Biochemist: The target is a bacterial protein containing a prokaryotic glutathione synthetase ATP-binding domain.

Its sequence is: MQPFLPRVLDEGEYSVIFFLGEYSHALLKTPKHGDFRVQEEHGGRITRVHATDALLDAARRALAPVAPVPLYARADFVRDDGAFLLMELELIEPALYFRMDESAPARFADALVAWMAEVSI

The starting minibinder is: QSLREKYLEKQAYLVIRELKKEFEEAFKDGDKDEMEDILYFMKMMAEYLEEKLDKRKFGKLLEKFLKKLEKVFKKLEKEFKKAQ

Predicted complex (target, then binder):
Amino acid sequence: MQPFLPRVLDEGEYSVIFFLGEYSHALLKTPKHGDFRVQEEHGGRITRVHATDALLDAARRALAPVAPVPLYARADFVRDDGAFLLMELELIEPALYFRMDESAPARFADALVAWMAEVSI
Amino acid sequence: QSLREKYLEKQAYLVIRELKKEFEEAFKDGDKDEMEDILYFMKMMAEYLEEKLDKRKFGKLLEKFLKKLEKVFKKLEKEFKKAQ
């Protein structure tokens, strides 16, 4: 039986977004707690975070075996003690949270152009 | 068109579908700030792609993607205005 991961209930879930294997932005999504009435964390709060070296290293390791390099990816983690545990690697239909970084549109557009130029050759 | 090219084309179009889905979820939640941010992102992406298309000779795939993006943007923009 897997141990209960209390960090998921309190700290929340980290998401790290990549375009063509390059880090773009990260966020923290706080899950709802049991009572669905008016609580400050009801509906899940999403905040921009700066990916620490530890989080970014974990996310890069999770993405490294994916080939060919995907146009976009989201890696989701929870903190357990001093480590980040991969909860999900979403490559097909991820929410990408573009609004979390004002430079994300430009990064994605450059990635898309580069990717489509490769396909057109 | 190779199977690899078809797969990659579908992956690119999934971005447009995800943006529409995110907008519709924001609409259900009444999150007008998120709706506006999604529209802004789509507009900025379209403008960036138009600029890149003018400076580089890209194939029909990029042109088709841009047309689809602009069509979906216009639809969502109309929905946003109705929600105000």

Structural biologist: All structures and binding effects here are computed rather than measured, so they may be mistaken.

Biochemist: The first step changes the binder's glutamate 18 to aspartate and phenylalanine 58 to asparagine. What happens?

Structural biologist: Predicted affinity holds about level. Glu18 rests against target Pro94 and Ala95, which the shorter aspartate only grazes. Phe58 lies on target Val113 and Ala117, whereas asparagine just brushes Met116 and Ser120. Only improvements are carried forward, so the start remains the parent sequence.

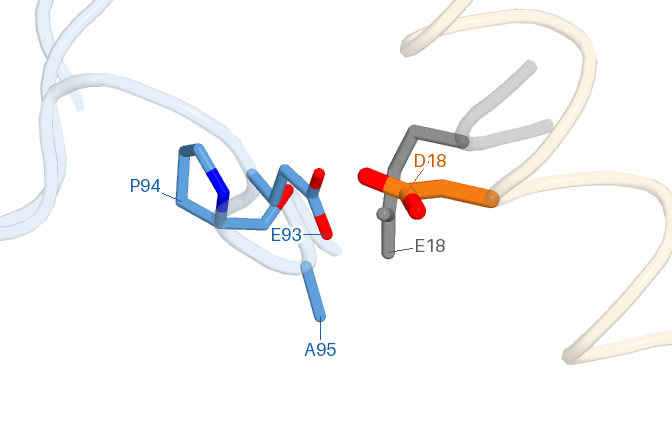
Glutamate 18 to aspartate, with the old side chain gray, the new one orange, and target Glu93, Pro94 and Ala95 blue. These views use one predicted model apiece and draw its polar contacts as dashes; the text goes by what most predictions agree on, which may be fewer bonds.

Biochemist: What about glutamate 18 to serine with glutamate 22 to lysine?

Structural biologist: Again, predicted affinity hardly moves. Ser18 trades target Pro94 and Ala95 for Glu93, while binder position 22 only skims that loop with either charge.

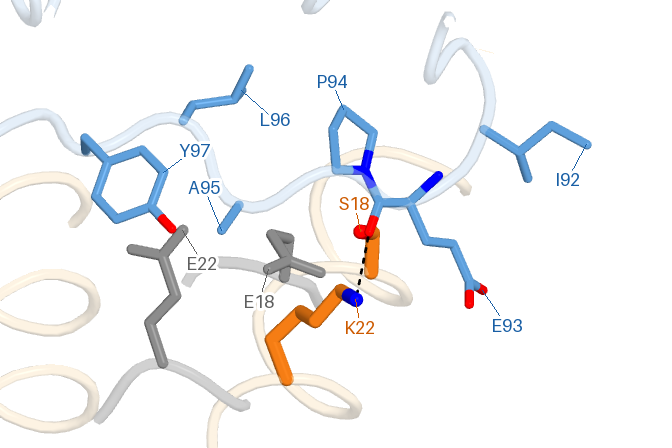
Glutamate 18 to serine and glutamate 22 to lysine, beside target Ile92 through Tyr97.

Biochemist: And leucine 8 to isoleucine?

Structural biologist: No real change in predicted affinity. Both hydrophobic isomers sit against target Trp115. Binder Gln11 gains contact with that ring but loses its backbone hydrogen bond with target Tyr72.

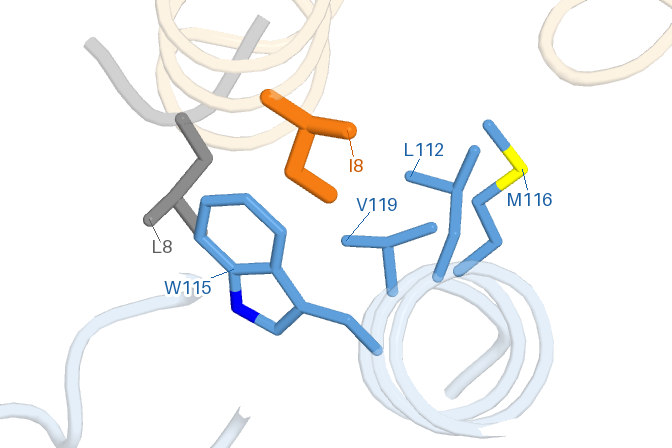
Leucine 8 to isoleucine, near target Trp115 and Val119.

Biochemist: Does lysine 67 to arginine matter?

Structural biologist: Predicted affinity stays about the same. Neither side chain, on the binder's third helix, keeps contact with the target.

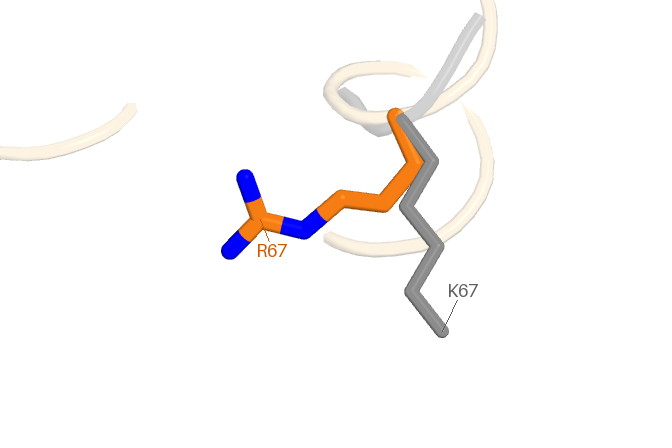
Lysine 67 to arginine, with no target residue close enough to draw.

Biochemist: Next come aspartate 37 to glutamate, phenylalanine 41 to methionine and tyrosine 48 to glutamate.

Structural biologist: Predicted affinity rises, and these second-helix swaps enter the parent sequence. Met41 keeps the contacts with target Phe98 and Pro105 and adds Arg99, which binder position 37 still only grazes. Glu48 retains target Ala106 but leaves Ala109. Binder Met45 now reaches target Phe98, and binder Phe65 reaches target Phe108. Flexible methionine may let the hydrophobic surfaces settle together, though no swap can be credited alone.

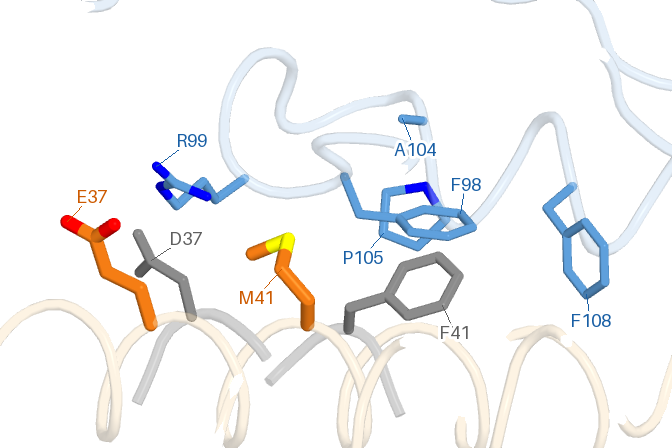
Phenylalanine 41 to methionine and aspartate 37 to glutamate, near target Phe98, Arg99 and Pro105.

Biochemist: How about methionine 41 to phenylalanine, glutamate 48 to arginine and lysine 57 to arginine?

Structural biologist: Predicted affinity falls. Phe41 adds target Glu102, and Arg48 gains target Ala109 and a salt bridge to Asp110, although binder Lys52 stops packing against that aspartate. Binder position 57 stays out of contact. The added contacts don't explain the decline.

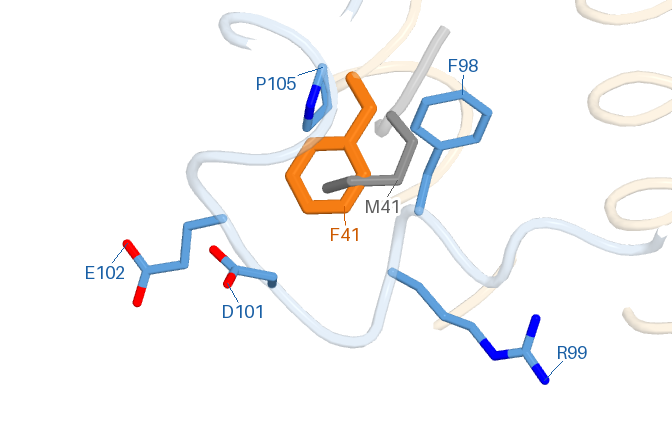
Methionine 41 to phenylalanine, near target Phe98, Arg99, Glu102 and Pro105.

Biochemist: What does leucine 49 to histidine do?

Structural biologist: It lowers predicted affinity sharply, and the binder can no longer be placed reliably. Leu49, on the second helix, nestles against target Ala109 and Leu112. Burying a polar ring in that hydrophobic patch is probably costly.

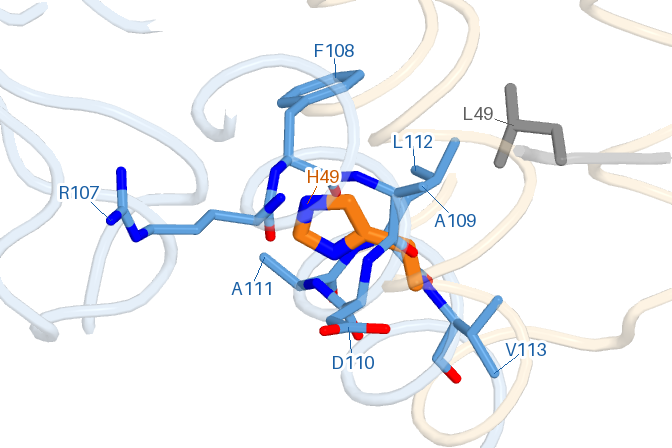
Leucine 49 to histidine, overlaid on the parent's pose, near target Ala109 and Leu112.

Biochemist: And alanine 12 to glutamate, arginine 56 to lysine and lysine 57 to methionine?

Structural biologist: Predicted affinity falls steeply, with no trustworthy binding arrangement. In the parent, loop residues Arg56 and Lys57 make no lasting target contact, while Ala12 lightly touches target Leu71 and Leu112. A larger, charged group beside those leucines is the likeliest cause, but it isn't tested alone.

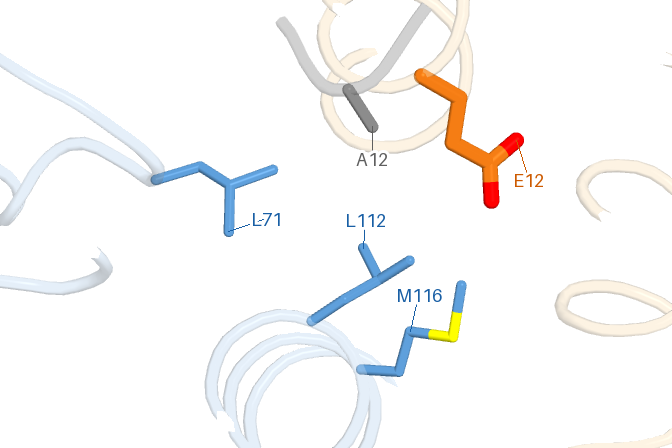
Alanine 12 to glutamate, near target Leu71, Leu112 and Met116.

Biochemist: What follows from glutamate 9 to asparagine and glutamine 11 to serine?

Structural biologist: Predicted affinity is essentially unchanged. Binder position 9 loses a faint touch on target Trp115. Gln11 lies along target Pro70 through Tyr72, hydrogen bonding to the backbone of Leu71 and Leu91. Serine instead meets target Trp115 and makes a backbone hydrogen bond with Tyr72, perhaps an even trade.

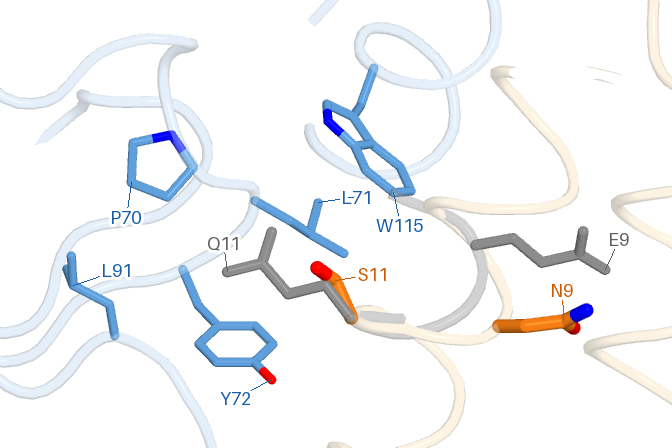
Glutamine 11 to serine and glutamate 9 to asparagine, near target Leu71, Tyr72 and Trp115.

Biochemist: Then aspartate 31 to histidine with lysine 52 to valine?

Structural biologist: That pair lowers predicted affinity. Binder position 31 is in a loop, out of contact either way. Valine keeps Lys52's contact with target Val113 but loses its salt bridge to Asp110. Binder Glu48 now sits near that aspartate, suggesting repulsion that the lysine had offset.

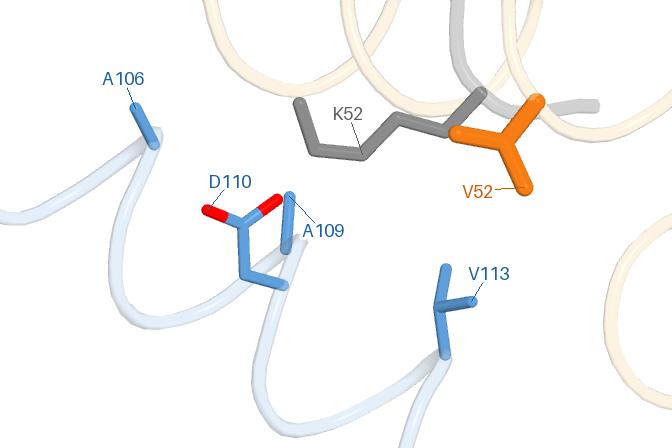
Lysine 52 to valine, near target Asp110 and Val113.

Biochemist: What about glutamate 37 to serine and glutamate 48 to glutamine?

Structural biologist: Little changes in predicted affinity. Ser37 gives up a marginal contact with target Arg99, and Gln48 rests on target Ala106 as glutamate does. Neither charge seems essential here.

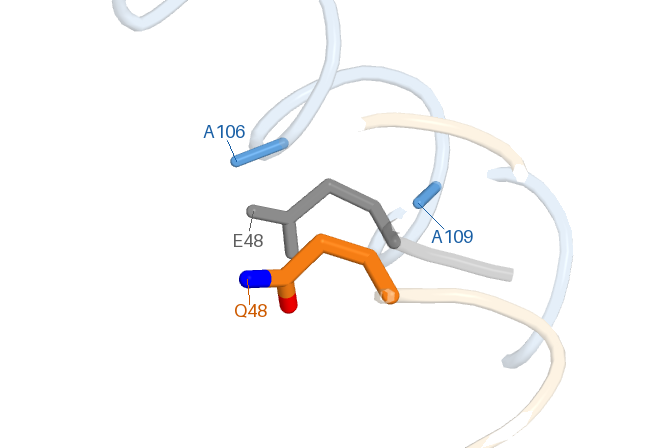
Glutamate 48 to glutamine, near target Ala106 and Ala109.

Biochemist: And aspartate 29 to glutamate with lysine 52 to methionine?

Structural biologist: Predicted affinity falls. Binder position 29 stays off the interface. Met52 preserves packing against target Asp110 and Val113, but the salt bridge disappears and binder Glu48 again lies near the target's negative charge. With the valine result, this suggests that lysine's charge matters beyond its length.

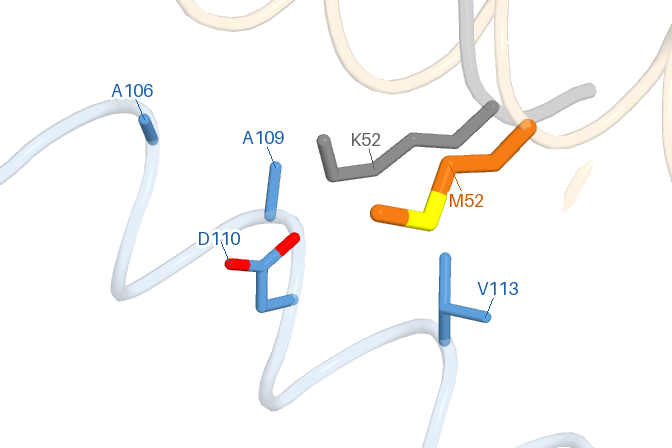
Lysine 52 to methionine, near target Asp110 and Val113.

Biochemist: How does glutamate 22 to aspartate fare?

Structural biologist: Predicted affinity goes down. Glu22 skims target Ala95 through Tyr97, and aspartate loses that touch. Elsewhere, binder Phe58 leaves target Met116 while binder Leu62 gains target Leu112. These small shifts offer no clear explanation.

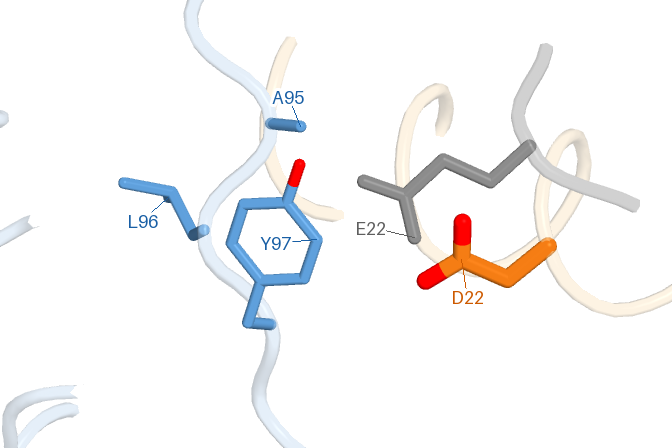
Glutamate 22 to aspartate, near target Ala95, Leu96 and Tyr97.

Biochemist: Next are glutamate 5 to methionine, leucine 8 to tyrosine and arginine 56 to methionine.

Structural biologist: Together they reduce predicted affinity. Met5 keeps target Val119, Tyr8 keeps target Trp115 and adds Pro68, and Met56 newly reaches target Val113. Binder Phe58 loses target Met116, but the contacts don't identify a culprit.

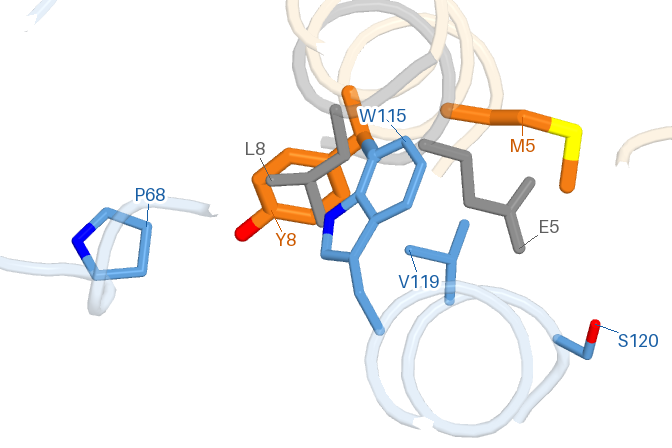
Leucine 8 to tyrosine and glutamate 5 to methionine, near target Pro68, Trp115 and Val119.

Biochemist: And leucine 14 to isoleucine?

Structural biologist: Predicted affinity rises, making this the parent sequence. On the first helix, Ile14 keeps leucine's contact with target Glu93 and adds Tyr72; branching nearer the backbone may fit that ring better. Binder Leu8 and Leu62 gain target Val119 and Leu112, respectively, although binder Gln11 lets go of target Leu71.

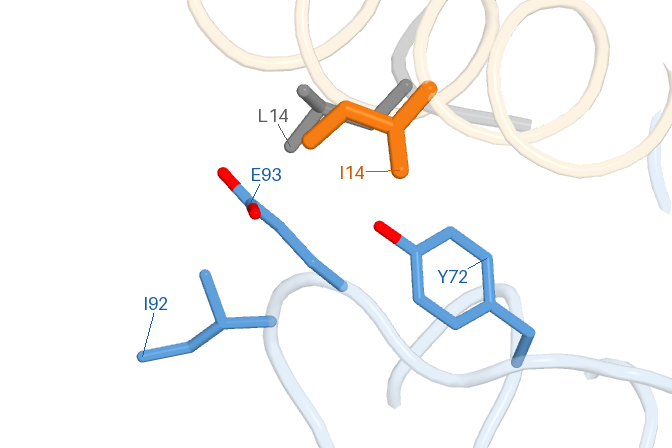
Leucine 14 to isoleucine, near target Tyr72, Ile92 and Glu93.

Biochemist: What does glutamate 22 to aspartate do in this parent sequence?

Structural biologist: Here predicted affinity falls sharply. Glu22 now forms a salt bridge with target Arg99, and aspartate, one carbon shorter, apparently cannot reach. Binder Met44 also loses target Pro105. The same swap probably costs more because there is now a bridge to break.

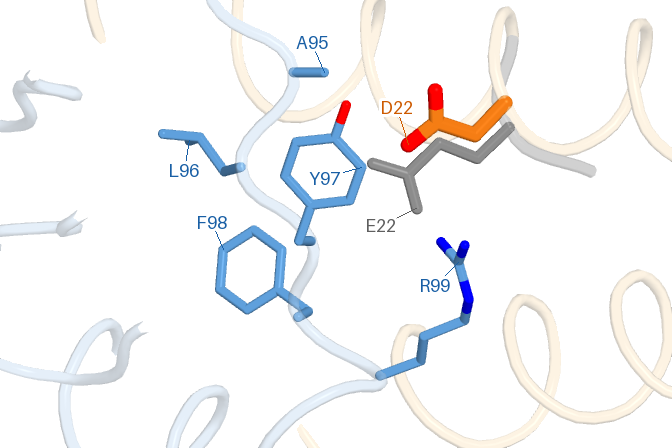
Glutamate 22 to aspartate, beside target Ala95 through Arg99.

Biochemist: How about glutamate 18 to aspartate with glutamate 34 to isoleucine?

Structural biologist: Predicted affinity climbs, and both swaps join the parent sequence. Glu18 touches target Pro94 but sits near the like charge of Glu93. Asp18 instead meets target Ala95 and hydrogen bonds to the backbone of Leu96. Ile34 gives up a salt bridge with target Arg99 yet still lies against it, and binder Glu22 adds packing there. Relieved repulsion may help, but Asp18 brought no gain in its earlier pairing, so the credit is uncertain.

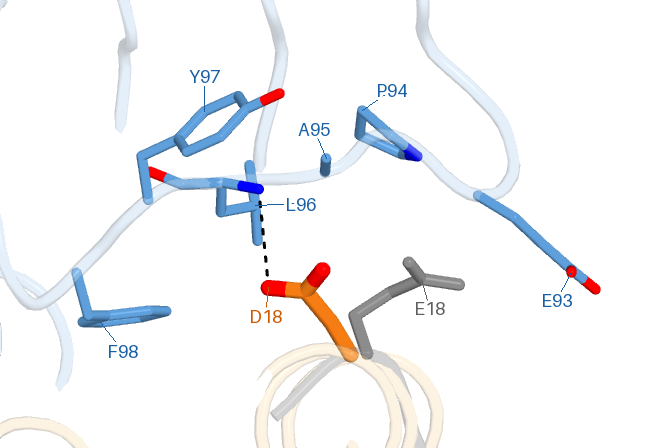
Glutamate 18 to aspartate, near target Glu93, Ala95 and Leu96.

Biochemist: And tyrosine 7 to leucine with methionine 45 to leucine?

Structural biologist: Predicted affinity falls. Binder position 7 has no stable target contact either way. Leu45 keeps target Phe108 and adds Pro105 and Ala109, but loses Phe98, suggesting that unbranched methionine spans the two rings better. Binder Gln11 also loses a hydrogen bond to target Tyr72, so the cause isn't isolated.

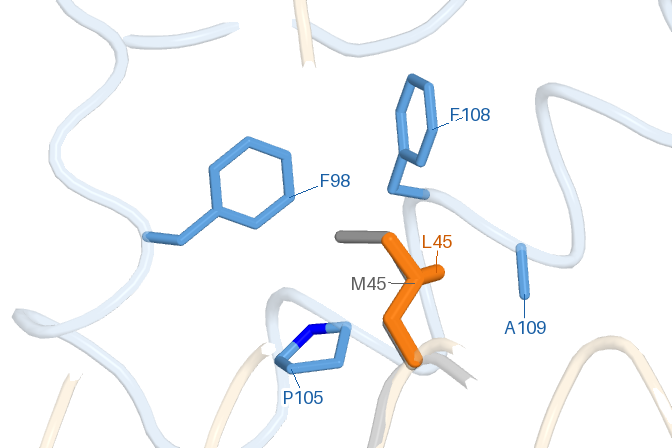
Methionine 45 to leucine, near target Phe98, Pro105, Phe108 and Ala109.

Biochemist: Which design comes out best overall?

Structural biologist: The one carrying Ile14, Asp18, Ile34, Glu37, Met41 and Glu48. Its predicted affinity is far above the start's, and its interface is modelled with confidence.

Its sequence is: QSLREKYLEKQAYIVIRDLKKEFEEAFKDGDKDIMEEILYMMKMMAEELEEKLDKRKFGKLLEKFLKKLEKVFKKLEKEFKKAQ

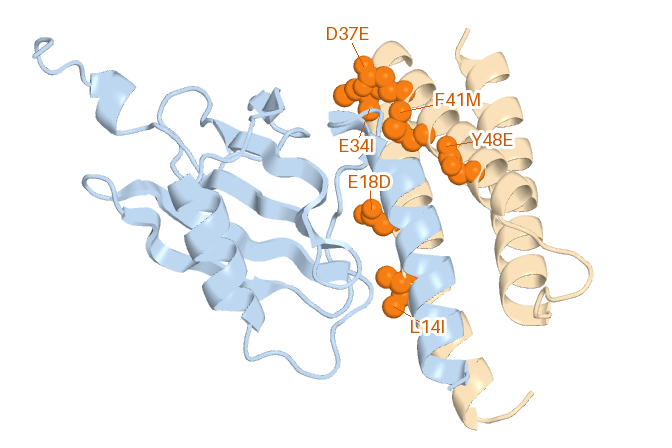
The whole final complex, with the target pale blue, the binder pale orange and side chains that differ from the start as orange spheres.

Biochemist: So what does this target want from a binder?

Structural biologist: The predictions favor a hydrophobic center. Binder Val15, Leu19, Met41, Met45 and Phe65 cover target Phe98 and Phe108, with methionine apparently preferred at 41 and 45. Binder leucines 8, 49, 61 and 62 line the target helix from Ala109 to Val119, and binder Ile14 suits target Tyr72.

Around that center, they favor well-placed charges on the binder: Lys52 for target Asp110, the full reach of Glu22 for target Arg99, and, alongside Ile34, the shorter Asp18 for the backbone of target Leu96. They disfavor histidine at binder position 49, shortening Glu22, and probably a large charged residue at 12 or an uncharged one at 52.